The target was ferrous iron transport protein A from Eubacteriales, a small protein involved in bacterial iron uptake, and the sequence used may be one domain of it.

Target sequence: MELGLDAMAPGQRGRIATLVGSGPMARRLGDLGFVQGTGITCLYRSPAGDPTAYGIRGTVIALRKQDAARVRVRL

The binder was a nanobody, numbered here sequentially along its chain rather than by an antibody convention.

Starting design: QVQLQESGGGLVQAGGSLRLSCAASGRTSSIIVTGWYRQAPGKERELVATIDTDGRTNYADSVRGRFTIARDNAKNTVYLQMNSLNPEDTAVYYCNALDPSSPDSIIKSYWGQGTQVTVSS

The predicted pose of the binder on its target:
């Protein structure tokens, strides 16, 4: 099952399938490990629904919904 | 910005208990979630427990029922009560806090230095 990272629920684990788009933000995300095949876990979503915290490559990074939506994950 | 200091680690026999503390200092009012992570030798860092500003908690399956995370707002401190410890709980335990006050679209978290927990059989 493939979905946008912004739709991933806390507790779910997956692997990154693709990163949509190009340019500086896409490069920043790639440098942090948002590349095909990397394991990712959804850790916490703020009660307001934004931002969401993810575990990736042994660290914790939060993304706002518009940035998380750039990432496709396979569960 | 935010500094985190863990304490309470040490050597304990299997079946025993420890309480870890994570004291936050600096600009702590914007923290929305604090958590404990652990890393055993040769393994990846893994989530243990989190607590948010509303007191909502989340636990890894491996520790559910044995560990309890709690927050003392007066002390800006988050605790991890670890009961029924076994040797597989041996790891360096790290505190992590998320503060979304940065204008950056990518919000990085803060980490403590870690505290060693060793459970002997």
């Amino acid at each position: 099952m493939e979905l946008g990272l912004d739709a991933m629920a806390p507790g779910q684990r997956g692997r990154i399938a693709t990163l949509v788009g190009s340019g500086p933000m896409a490069r920043r995300l790639g440098d942090l490990g948002f590349v095909q095949g990397t394991g990712i876990t959804c850790l916490y979503r703020s009660p307001a629904g934004d931002p969401t915290a993810y575990g990736i490559r042994g660290t914790v990074i939060a993304l706002r919904k518009q940035d998380a939506a750039r990432v496709r994950v396979r569960l | 910005q935010v500094q985190l200091q863990e304490s309470g680690g040490g050597l304990v026999q299997a079946g025993g208990s420890l309480r870890l503390s994570c004291a936050a200092s600096g600009r702590t009012s914007s923290i929305i979630v604090t958590g404990w992570y652990r890393q055993a030798p040769g393994k990846e860092r893994e989530l243990v427990a989190t607590i948010d500003t509303d007191g909502r908690t989340n636990y890894a399956d491996s520790v559910r029922g044995r560990f309890t995370i709690a927050r003392d707002n007066a002390k800006n401190t988050v605790y991890l009560q670890m009961n029924s410890l076994n040797p597989e709980d041996t790891a360096v335990y790290y505190c992590n806090a998320l503060d979304p006050s940065s204008p950056d679209s990518i919000i990085k978290s803060y980490w403590g230095q870690g505290t060693q927990v060793t459970v002997s059989s």

The site had a helical side, including Met25, Arg28, Leu29 and Leu32, and a strand side, including Leu43, Tyr44 and the stretch from Thr59 to Leu63. The nanobody's CDR3 began paired with that stretch, backbone to backbone, while CDR1 and CDR2 met the target's Tyr44. Every structure and binding outcome here was computed, and nothing was measured. Each trial was compared with the parent sequence, meaning the best design up to that point.

The first trial, I32A+N58L, gave a predicted gain. In CDR1, Ile32 had rested against the target's Tyr44, which the smaller Ala32 only grazed. In CDR2, Asn58 had hardly reached the target's Leu43, whereas Leu58 settled against both Leu43 and Gly11. The added nonpolar contact may have helped, though the two effects could not be separated. Both substitutions entered the parent sequence.

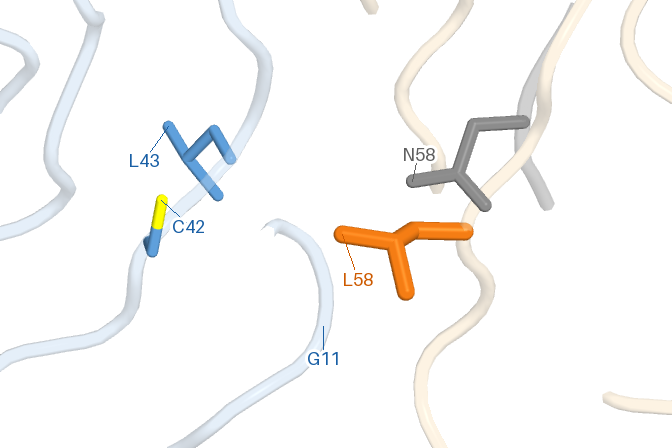
N58L is shown near the target's Gly11, Cys42 and Leu43, with the old side chain gray, the new one orange and target residues blue. The close-ups each come from a single predicted structure, whose polar contacts are dashed; the text goes by what most predictions agree on, which may be fewer bonds.

Next came P100T, which was predicted to be tolerated, with no clear change. Threonine lay against the target's Pro51 just as proline had, suggesting that this CDR3 contact did not need the ring. The parent sequence stayed as it was.

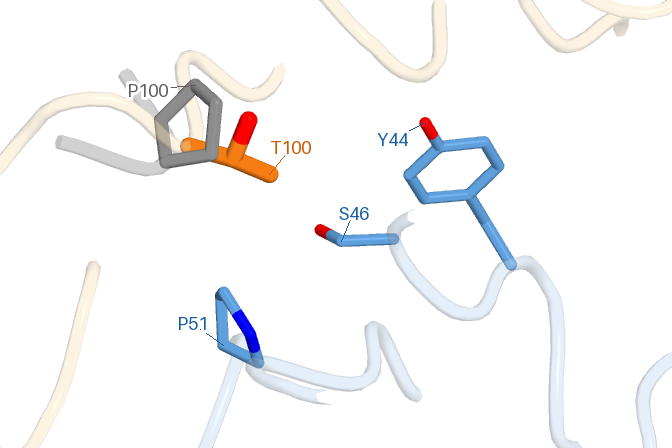
P100T is shown with the target's Tyr44, Ser46 and Pro51.

S105N left predicted binding about the same. In CDR3, Ser105 had only skimmed the target, while Asn105 reached Met25 and hydrogen-bonded to Asp67. That bond may merely have replaced one with water, and serine was kept.

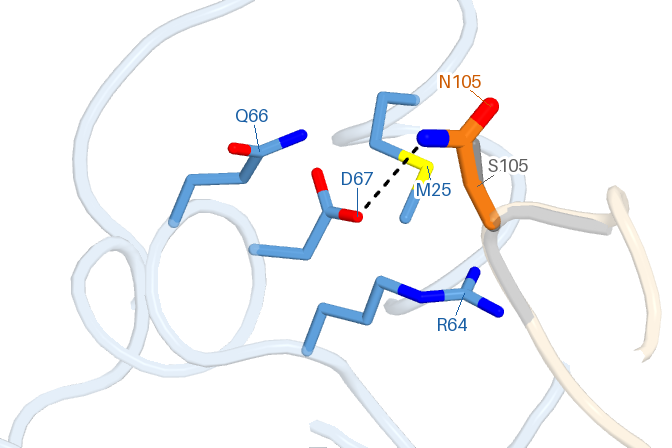
S105N is shown among the target's Met25, Arg64, Gln66 and Asp67.

With T50V, the nanobody was more likely to bind, by the model. This CDR2 residue made only glancing contact with the target's Leu43 before and after, although the binder's Ile106 newly touched the target's Ile61. Trading a hydroxyl for a methyl may have suited the nonpolar neighborhood, but the local contacts did not explain the gain. Val50 was carried forward.

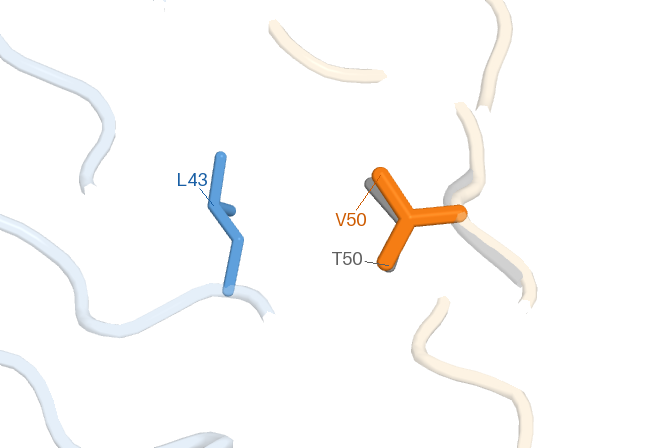
T50V is shown beside the target's Leu43.

The pair P100K+S109G brought a large predicted loss. Lys100 found no steady partner where proline had met the target's Pro51. Gly109 kept the backbone pairing with the target's Val60 but lost serine's side-chain hydrogen bond and packing there, and glycine may also have loosened the strand. Either substitution could have been responsible, and neither was kept.

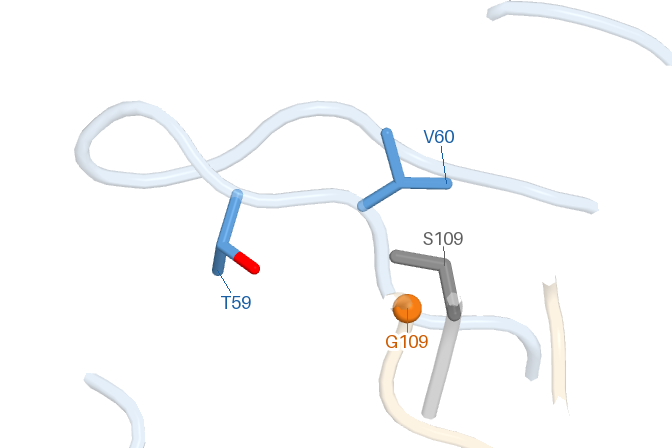
S109G is shown against the target's Thr59 and Val60.

L98A was predicted to be severely damaging. Leu98, in CDR3, had covered the target's Val60 and Ala62, and with alanine there the nanobody could no longer be placed reliably. A methyl group was probably too small to cover that nonpolar surface, so leucine stayed.

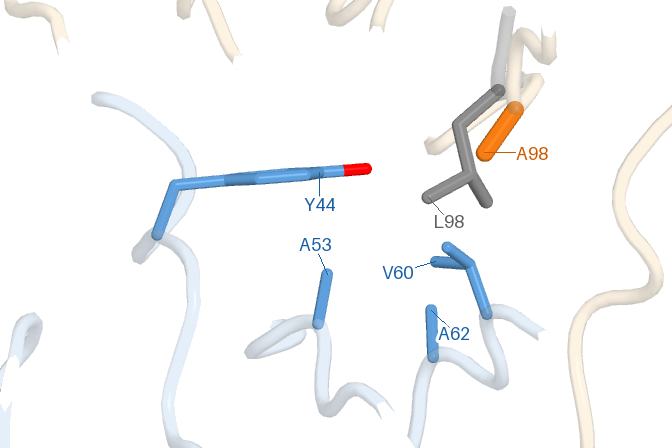
L98A is shown with the target's Tyr44, Ala53, Val60 and Ala62.

For L98F+I106R, the predicted loss was large, and the binding arrangement was again uncertain. Ile106 had nestled among the target's Met25, Arg28, Leu29, Leu32, Ile61 and Leu63. Arginine would bring a positive charge into that mostly greasy pocket, close to Arg28, while phenylalanine might crowd the space Leu98 had filled. Neither was tested alone, and both were dropped.

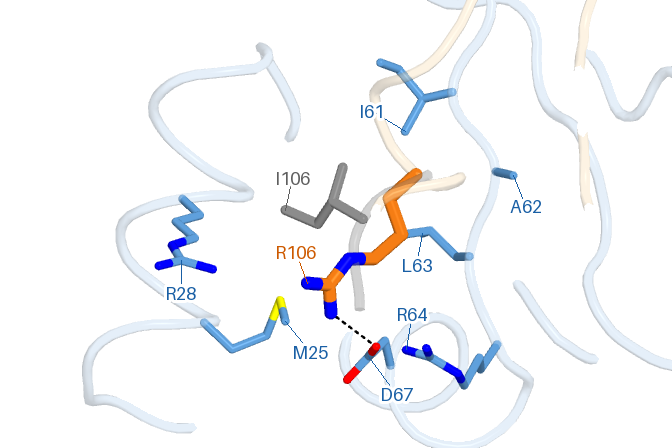
I106R is shown with target residues including Met25, Arg28, Ile61 and Leu63.

L58I was predicted to be advantageous. Isoleucine kept leucine's contact with the target's Leu43 but gave up Gly11, and the binder's Arg56 came to rest on the target's Pro10. Branching nearer the backbone may have suited this CDR2 strand while preserving nonpolar bulk. Ile58 joined the parent sequence.

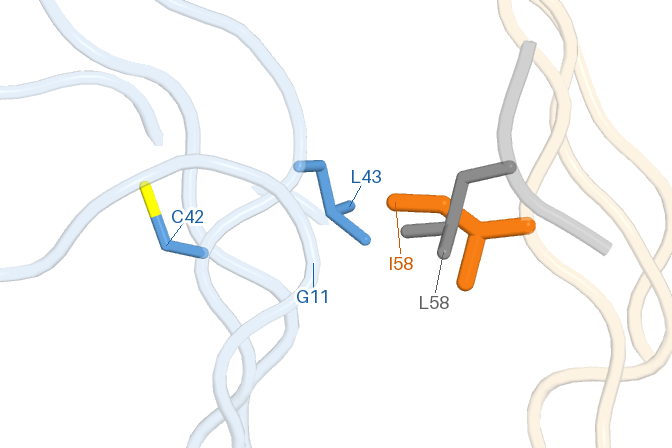
L58I is shown near the target's Gly11, Cys42 and Leu43.

K108L made the nanobody less likely to bind, by the model. Lys108, in CDR3, had only brushed the target's Leu32 and Val60, whereas leucine packed against Ile61. The extra contact did not account for the loss; perhaps a flexible chain with a water-facing charge fitted better here. Lysine was retained.

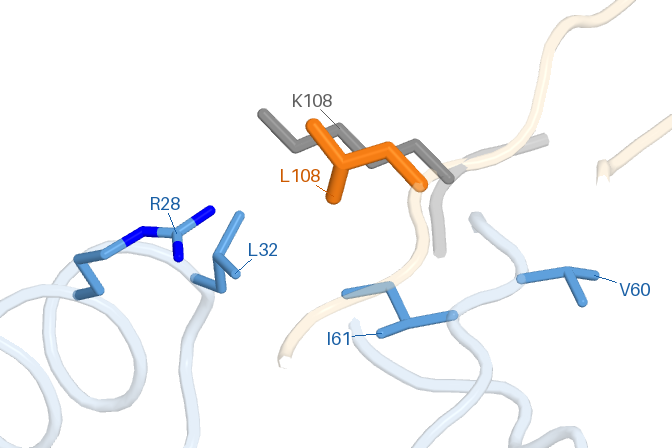
K108L is shown among the target's Arg28, Leu32, Val60 and Ile61.

A large predicted loss followed A32E. Ala32 by then lay against the target's Tyr44, and glutamate added hydrogen bonds to Tyr44 and Ser46 and contact with Pro47. However, the framework's Tyr37 and Arg45 both lost hold of the target's Gly58. The longer, charged side chain may have shifted the whole nanobody, and it was not adopted.

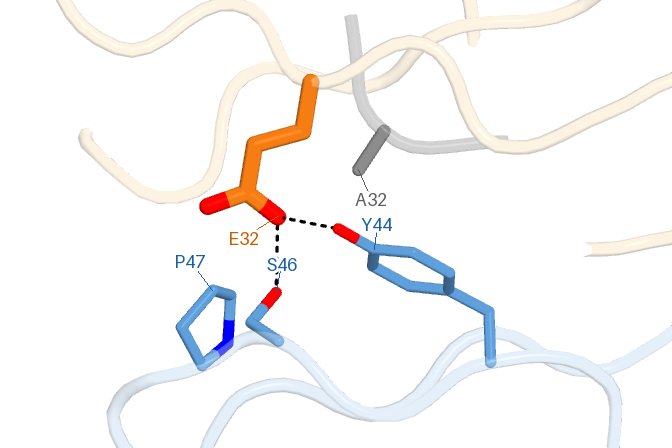
A32E is shown with the target's Tyr44, Ser46 and Pro47.

With I58V+K108I, the nanobody was far less likely to bind, by the model. Val58 still met the target's Leu43, but the binder's Arg56 left the target's Pro10. Ile108 packed against the target's Ile61, as leucine had. That resemblance cast suspicion on position 108, although the shorter valine could have contributed too. The parent sequence was unchanged.

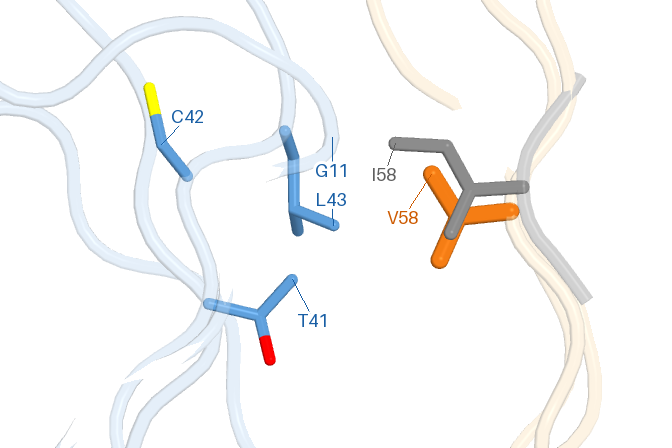
I58V is shown with the target's Gly11, Thr41, Cys42 and Leu43.

T53A was predicted to be damaging. Both threonine and alanine were at the fringe of the target's Tyr44, and farther off, the binder's Tyr37 lost contact with the target's Gly58. Threonine may have helped shape CDR2, but the contacts offered no clear explanation. It remained in place.

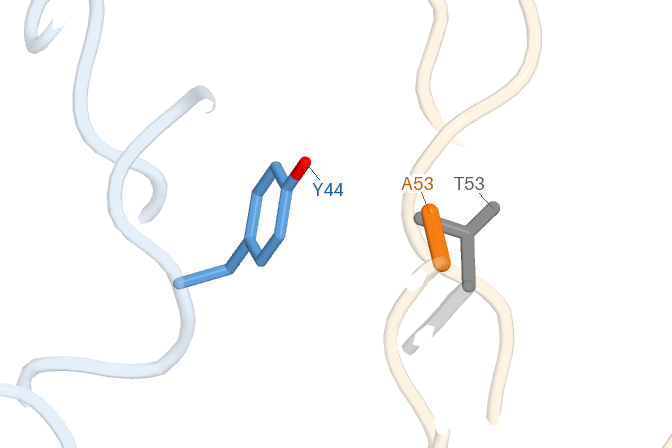
T53A is shown beside the target's Tyr44.

D52V yielded a predicted gain. Both side chains lay against the target's Tyr44, but valine could do so without the cost of stripping water from a charge, a plausible reason for the result. The binder's Arg56 also traded its Pro10 contact for a hydrogen bond to the backbone of the target's Leu43, and Ser109 gained one to the target's Thr59. Val52 was carried forward.

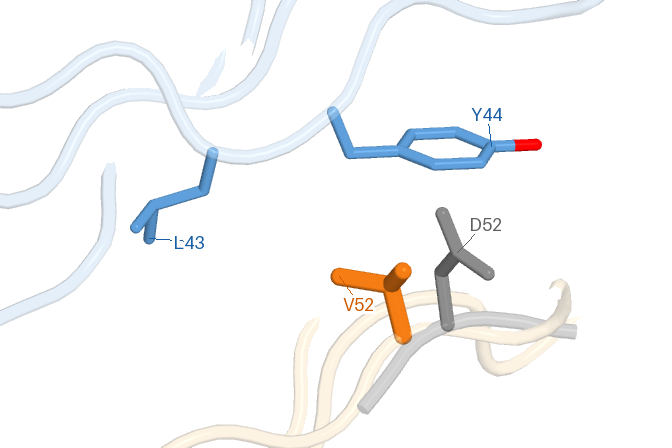
D52V is shown with the target's Leu43 and Tyr44.

K108W was predicted to be strongly damaging. In this parent sequence, Lys108 lay along the target's Leu32. Tryptophan kept that contact and added Ile61, but the binder's Ile106 lost touch with the target's Leu29. The bulky ring may have disturbed the neighboring pocket, and like the other nonpolar replacements it removed a charge. Lysine stayed.

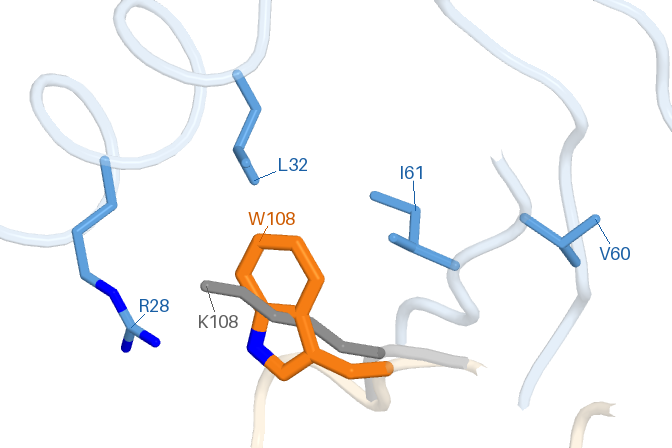
K108W is shown among the target's Arg28, Leu32, Val60 and Ile61.

V52E+R56S resulted in a predicted loss. Glu52 lay against the target's Pro47 instead of Tyr44, and Ser56 had no lasting contact to replace arginine's bond to the Leu43 backbone. The binder's Leu98 also slipped off the target's Val60. The result fitted a preference for an uncharged residue at 52, but losing arginine could equally have explained it. Neither was kept.

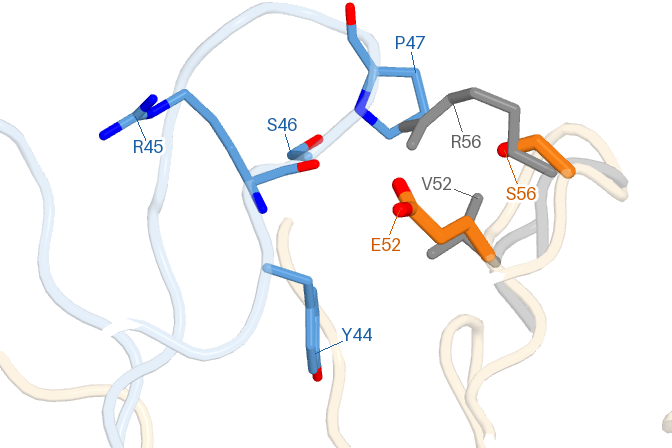
V52E+R56S is shown with the target's Tyr44, Arg45, Ser46 and Pro47, the old binder laid onto the new pose.

P103Q made no appreciable difference to predicted binding. Proline and glutamine alike only grazed the target's Arg64, so this CDR3 side chain probably contributed little. Proline was retained.

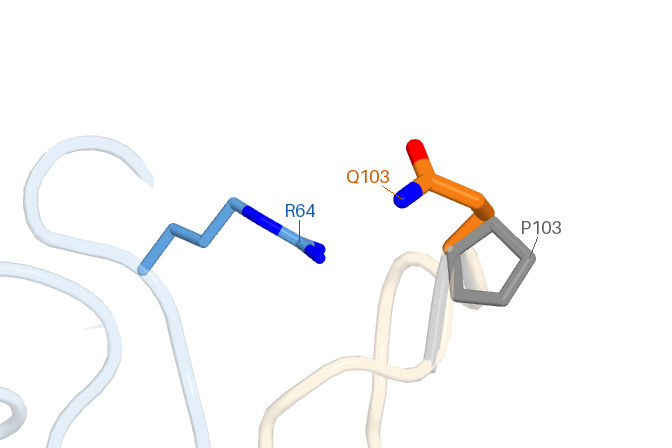
P103Q is shown near the target's Arg64.

The best design overall was therefore the one made with D52V, carrying I32A+T50V+D52V+N58I relative to the start. It was far more likely to bind than the starting design, by the model, and its interface was predicted with confidence.

Final design: QVQLQESGGGLVQAGGSLRLSCAASGRTSSIAVTGWYRQAPGKERELVAVIVTDGRTIYADSVRGRFTIARDNAKNTVYLQMNSLNPEDTAVYYCNALDPSSPDSIIKSYWGQGTQVTVSS

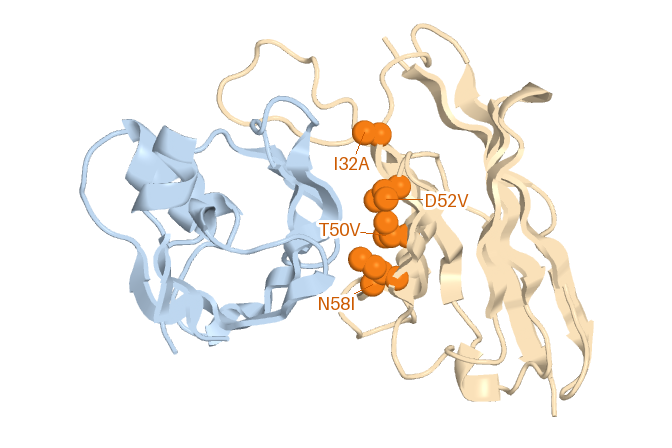
The whole final complex is shown with the target pale blue, the binder pale orange and the side chains that differ from the start as orange spheres.

So what did this target want from a binder? The predictions favored a CDR3 paired with its strand, with the binder's Ile107 and Ser109 bonded to the backbone of the target's Ala62 and Val60. A medium-sized nonpolar residue, Leu98, covered that strand, and Ile106 filled the pocket beside the helix, although only position 98 was probed alone. The framework's Tyr37, Arg45 and Trp111 supported this arrangement around the target's Gly58 to Val60.

Near the target's Leu43 and Tyr44, the predictions favored compact nonpolar side chains: alanine at binder position 32, valine at 50 and 52, and isoleucine at 58. Thr53 appeared worth keeping, as did Arg56 on less direct evidence, while positions 100, 103 and 105 each tolerated the neutral polar residue tried there.

The predictions argued against acidic residues at 32 or 52, shrinking Leu98 and replacing Lys108 with a nonpolar residue. Arginine at 106 and glycine at 109 were suspect too, though tested only in pairs. Extra contacts were not enough in themselves, since several substitutions added them and still lowered predicted binding.